The starting design is an 88-residue minibinder that lays its first and third helices against a mostly helical face of a zinc-finger domain-containing protein from Actinomycetes. None of these binders was made or assayed; structures and outcomes alike are predictions.

Target: MSSLYEFLQVDPRDPGCDEAMAVLHVYAERIIADPAAAGRLFPGVTAHLQSCGPCGVDLAGLMELLRSVDME

Starting design: SKKKERIVAITARIMERNIFEHAKFYTKKLQAKGLSPKEVERRVNAFIARMMKEKDEIIEEFKRDEGDLREAAVKLYKKLRRLIKKNQ

Here is the predicted structure of the unmutated complex.
Amino acid sequence: MSSLYEFLQVDPRDPGCDEAMAVLHVYAERIIADPAAAGRLFPGVTAHLQSCGPCGVDLAGLMELLRSVDME
Amino acid sequence: SKKKERIVAITARIMERNIFEHAKFYTKKLQAKGLSPKEVERRVNAFIARMMKEKDEIIEEFKRDEGDLREAAVKLYKKLRRLIKKNQ
């Protein structure tokens, strides 16, 4: 029940948590540089972030850190 | 430098917040598995304790990193993410 049900509710482009987390730093840098383009360049990661709380908090923290580093 | 000292302080705050947010998600995951409240509390407290110790070690490594600050921050954050997964 759960595995098929969960499969049917997951966006086919969603790479899963491990794959999303592996590239989250690249995604974060893209969002900072060009937020409008990130969804087009990383549609799978974007889809994953709509449903994964843990990846969402990781992204938010990473972006805050990168923005702090970039301040002059 | 003053910039690196400020970033170290901000980084420590972000890592701590991130650890507690992950503890919340881990709590929900364990509850969904049907673990008793006592067992959930035990596992989440152990996760937090391990993560806080490892956070301190990562911060010390970051302080010693003489390379580009942005690259050092990304490296630090990758270590944090890996340890969050490992300690669950």

Binder helix 1 follows the target from G53 to M71, while helix 3 shares that stretch and reaches across to target D18, H25 and E29. Each round changes the running best, initially this design, and only improvements are carried forward.

Round 1. Binder K3 hydrogen-bonds to the backbone of target V69 and M71, while H22 bonds to target D58 and touches P54 and V57. What does K3T/H22F do?

Result: The variant is a far poorer predicted binder, with no reliable pose. Phenylalanine cannot hydrogen-bond to D58 and threonine has little reach, so either change could be responsible.

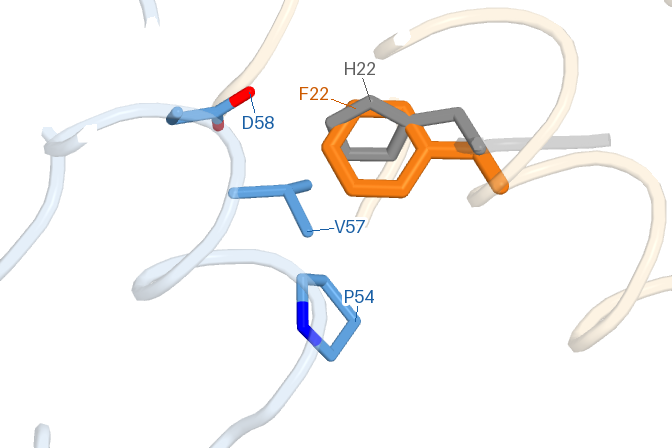
H22F laid onto the earlier pose, with the old side chain gray, the new one orange and target P54, V57 and D58 blue. These views use one predicted model apiece and draw its polar contacts as dashes; the text counts only contacts that most of the models share.

Round 2. Binder Q31 in helix 1 and V40 in helix 2 make no lasting target contact. How does Q31E/V40I fare?

Result: Predicted binding is about the same. The new residues also stay clear of the target, which probably explains why.

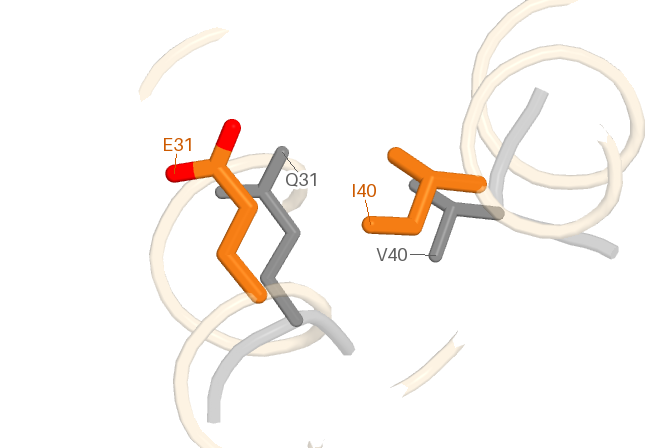
Q31E/V40I, with no target residue near enough to draw.

Round 3. In helix 3, Y77 bonds to the backbone of target D58 and rests on G61 and L62, while K78 touches target H25. What follows from Y77V/K78E?

Result: Little difference is expected. V77 meets target L62 and L65, and E78 hydrogen-bonds to H25, perhaps offsetting the lost tyrosine contacts.

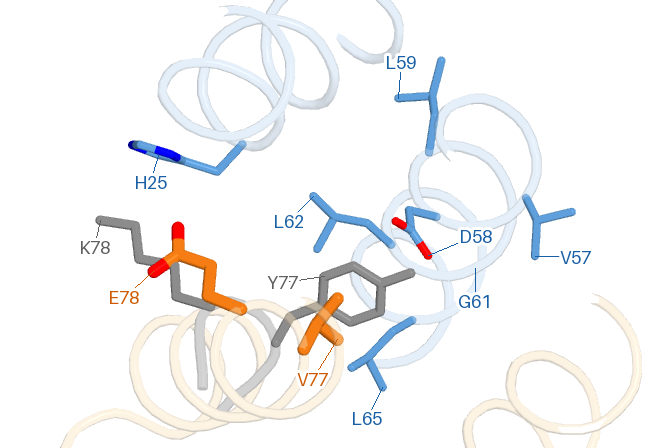
Y77V/K78E beside target H25, D58, L62 and L65.

Round 4. In helix 1, I10 lies against target S68 and E21 against target V57. What about I10W/E21R?

Result: The pair is expected to hurt greatly, and the binder cannot be placed with confidence. Tryptophan may crowd the target helix, though the charge reversal could also matter.

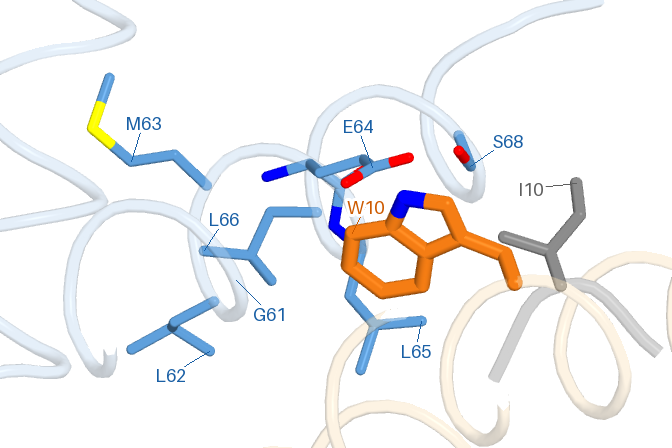
I10W laid onto the earlier pose near target E64, L65 and S68.

Round 5. Binder I7 contacts target S68 and V69, and F25 covers target G53, P54 and V57. How does I7T/F25V compare?

Result: It is predicted to bind much worse. T7 only grazes the target and V25 reaches just P54, suggesting that the smaller side chains bury too little nonpolar surface.

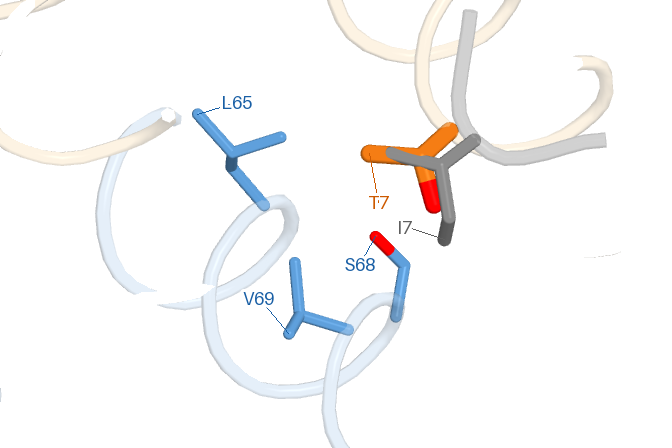
I7T beside target L65, S68 and V69.

Round 6. Binder H22 bonds to target D58, and K78 leans on target H25. What happens with H22E/K78I?

Result: This is a much poorer predicted binder. E22 brings negative charge close to D58, which also loses its bond from binder N18, and I78 scarcely reaches H25. Repulsion is a plausible cause, though it is not isolated.

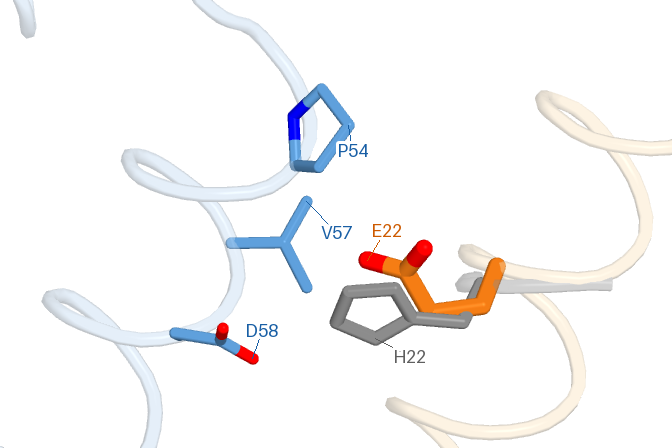
H22E beside target P54, V57 and D58.

Round 7. Binder R13 forms a salt bridge with target E64, and V74 sits against target H25. What does R13W/V74N do?

Result: Far worse binding is predicted, without a dependable pose. Tryptophan cannot keep the charge pairing, and polar asparagine may pack less well than valine.

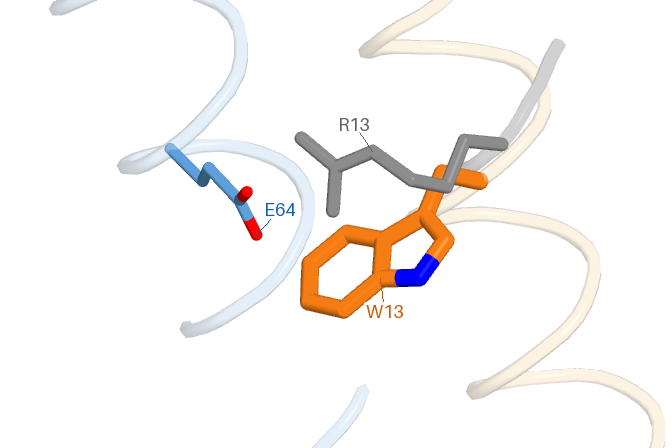
R13W laid onto the earlier pose near target E64.

Round 8. Binder R6 brushes target S68 and M71, while R70 forms salt bridges with target E29 and D70. How does R6H/R70E fare?

Result: It is expected to hurt badly, and no convincing pose emerges. Glutamate at 70 would face acidic residues that probably repel it, though R6H may contribute.

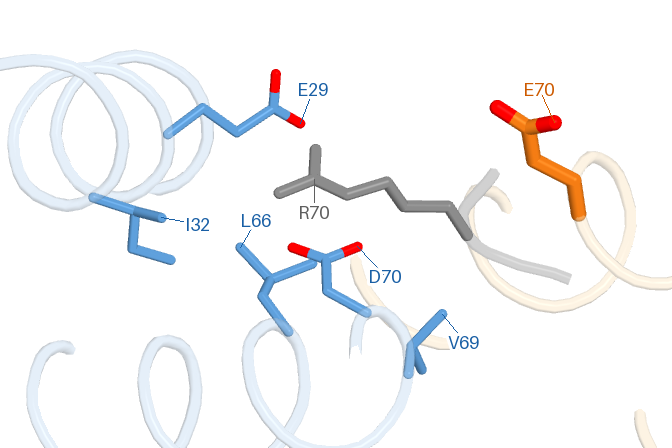
R70E laid onto the earlier pose near target E29 and D70.

Round 9. Binder F25 covers the target patch around P54, and R70 touches target L66 and V69 alongside its salt bridges. What about F25E/R70K?

Result: The variant is predicted to bind far worse, and its placement is uncertain. Glutamate seems ill suited to a nonpolar patch, and lysine, though still positive, may not span the acids as arginine does.

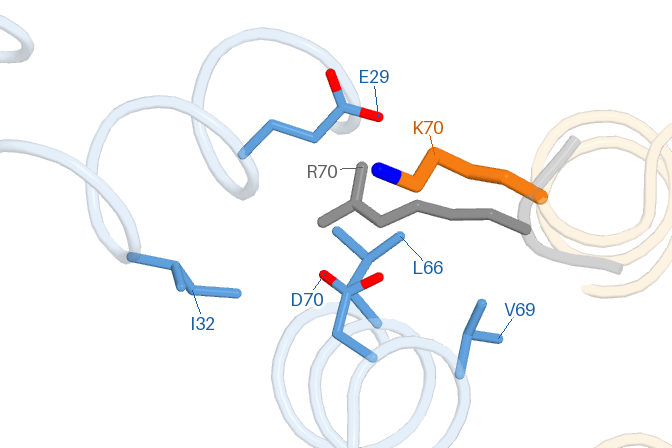
R70K beside target E29, L66, V69 and D70.

Round 10. Binder I14 nestles against target G61, E64 and L65, and Y77 against target D58, G61 and L62. What follows from I14T/Y77H?

Result: A far poorer predicted binder emerges, with no trustworthy pose. Both replacements are smaller and more polar, which may weaken the central packing.

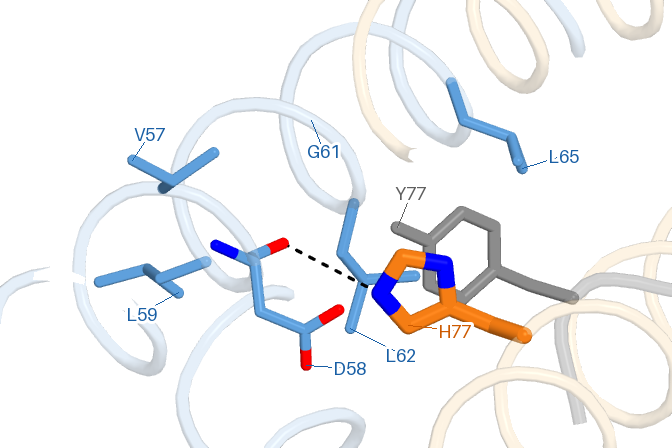
Y77H beside target D58, G61, L62 and L65.

Round 11. Near the end of helix 3, K85 pairs with target D18. How does K85R compare?

Result: Predicted binding is essentially unchanged. Arginine keeps the salt bridge, so either positive side chain appears to serve.

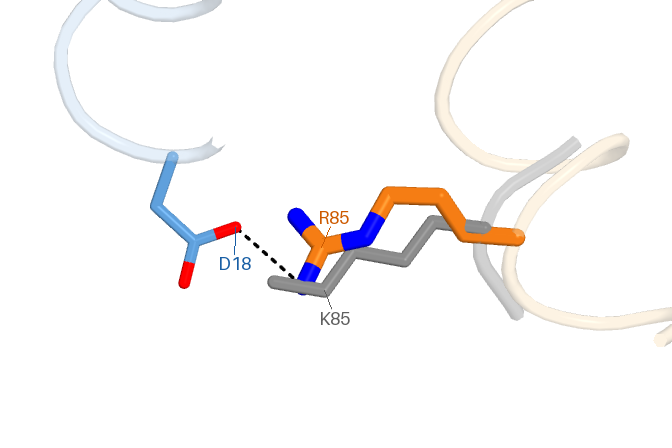
K85R beside target D18.

Round 12. Binder K3 bonds to the backbone of target V69 and M71, and R6 grazes target S68 and M71. What happens with K3R/R6N?

Result: It is predicted to bind better and becomes the running best. R3 bonds to the backbone of target V69 and E72, N6 hydrogen-bonds to E72, and binder I7 now touches E72 too. A closer hold on the target's tail is the likely benefit, though neither change can be credited alone.

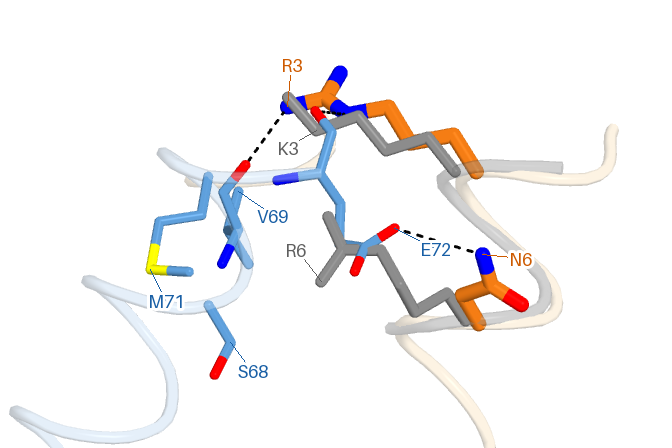
K3R/R6N beside target S68, V69, M71 and E72.

Round 13. Binder I10 rests on target S68, and R70 bridges target E29 and D70. What does I10R/R70N do?

Result: The pair is expected to hurt. R10 gains a salt bridge to target E72, but binder N6 loses its bond there, and N70 only skims the target. The losses apparently outweigh the gain.

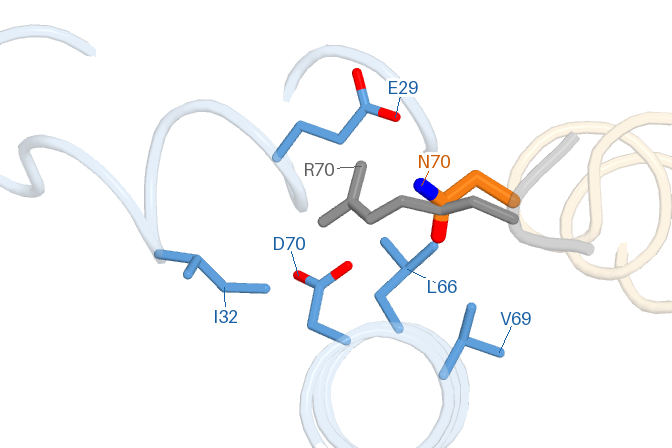
R70N beside target E29, L66, V69 and D70.

Round 14. In the running best, K78 touches and hydrogen-bonds to target H25. How does K78M fare?

Result: This is a better predicted binder, and the change is kept. M78 settles against target L24, binder V74 and Y77 gain contacts with L62 and L65 respectively, and binder R81 pairs with D58. Flexible, nonpolar methionine probably helps seat helix 3 against these leucines.

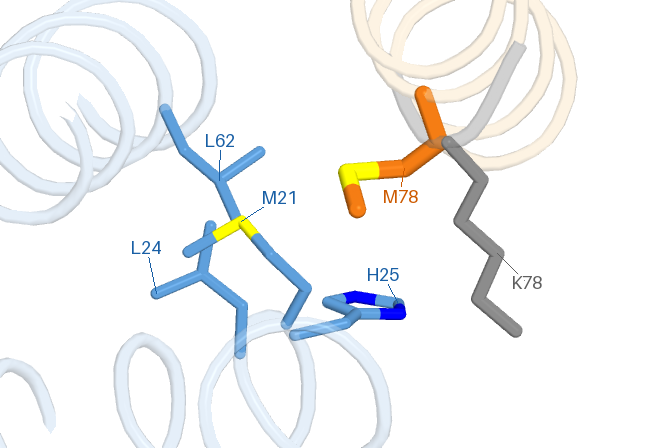
K78M beside target M21, L24, H25 and L62.

Round 15. Binder I14 contacts target G61, E64 and L65, while R70 pairs with target E29 and D70. What about I14H/R70E?

Result: Much worse binding is predicted, with no settled pose. The charge reversal from round 8 recurs, and a polar ring at 14 may also disturb the packing.

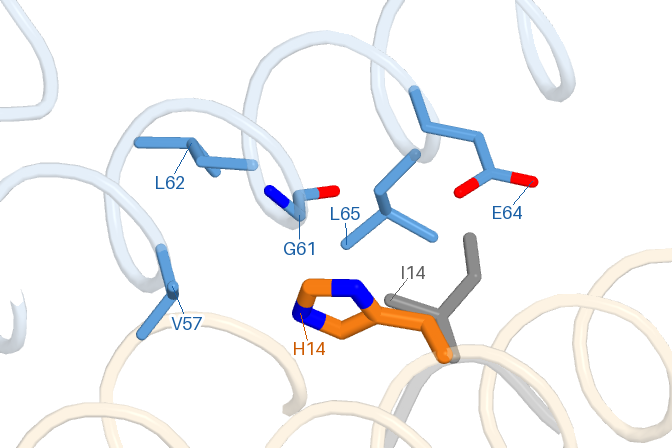
I14H laid onto the earlier pose near target G61, E64 and L65.

Round 16. Binder I10 now touches target S68 and E72, and F25 still covers target G53, P54 and V57. How does I10L/F25D compare?

Result: It is a far poorer predicted binder. L10 shifts to target L65, D25 retains only P54, and binder N6 and I7 lose touch with E72. Removing the aromatic ring may again be costly, although F25 was never changed alone.

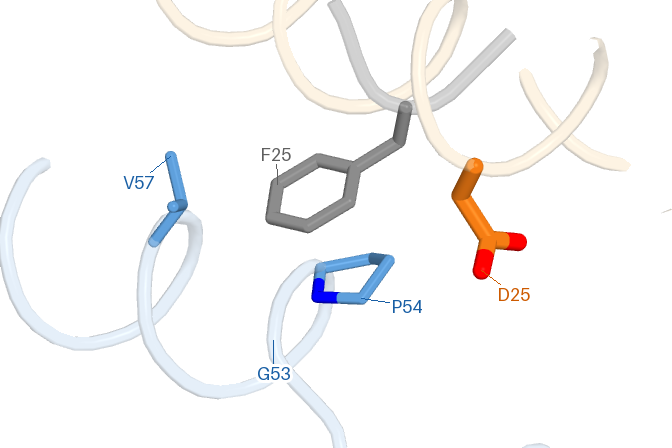
F25D beside target G53, P54 and V57.

Round 17. Binder N6 hydrogen-bonds to target E72, while R81 touches target M21 and pairs with D58. What follows from N6R/R81M?

Result: The pair is expected to help and is carried forward. The restored R6 forms a salt bridge with E72, while M81 lies against D58 without a charge pairing. The bridge to the tail may outweigh the one given up, but the two changes cannot be separated.

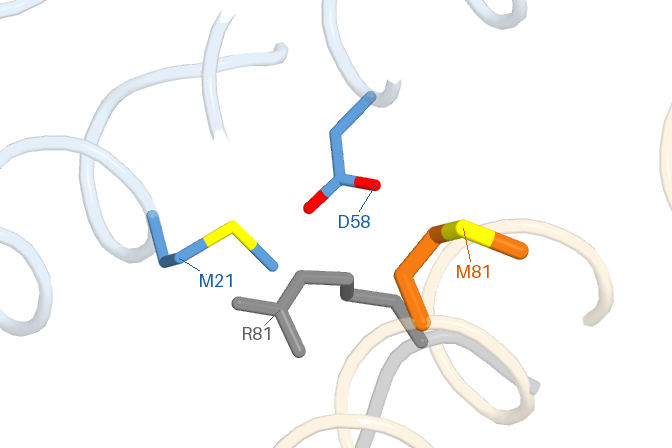
R81M beside target M21 and D58.

The best design overall comes from round 17 and carries K3R/K78M/R81M, with position 6 back to its original arginine. It is predicted to bind far better than the start, through a confidently modelled interface.

Final design: SKRKERIVAITARIMERNIFEHAKFYTKKLQAKGLSPKEVERRVNAFIARMMKEKDEIIEEFKRDEGDLREAAVKLYMKLMRLIKKNQ

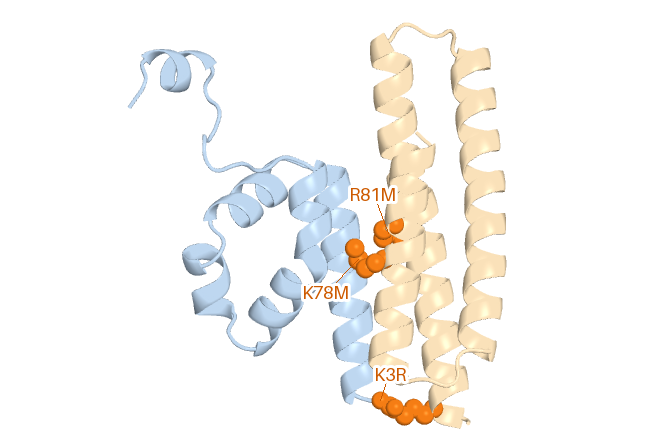
The final complex, with the target pale blue, the binder pale orange and side chains that differ from the start as orange spheres.

The predictions favor a nonpolar center edged with positive charge. Binder I7, I10, I14 and F25 cover the target helix from V69 back to G53, while V74, Y77 and M78 meet its leucines and nearby L24. Methionine at 78 is the only improvement isolated by a single change, and valine at 77 is tolerated alongside K78E. Around that center, the models favor arginines at 3 and 6 for target E72, at 13 and 17 for E64, and at 70 for E29 and D70. They also retain a hydrogen-bonding histidine at 22 for target D58, and accept lysine or arginine at 85 for D18.

On the less certain evidence of paired changes, the predictions disfavor acids at 22 or 70, shorter replacements for R70, smaller or more polar residues at 7, 14 and 25, and tryptophan at 10 or 13.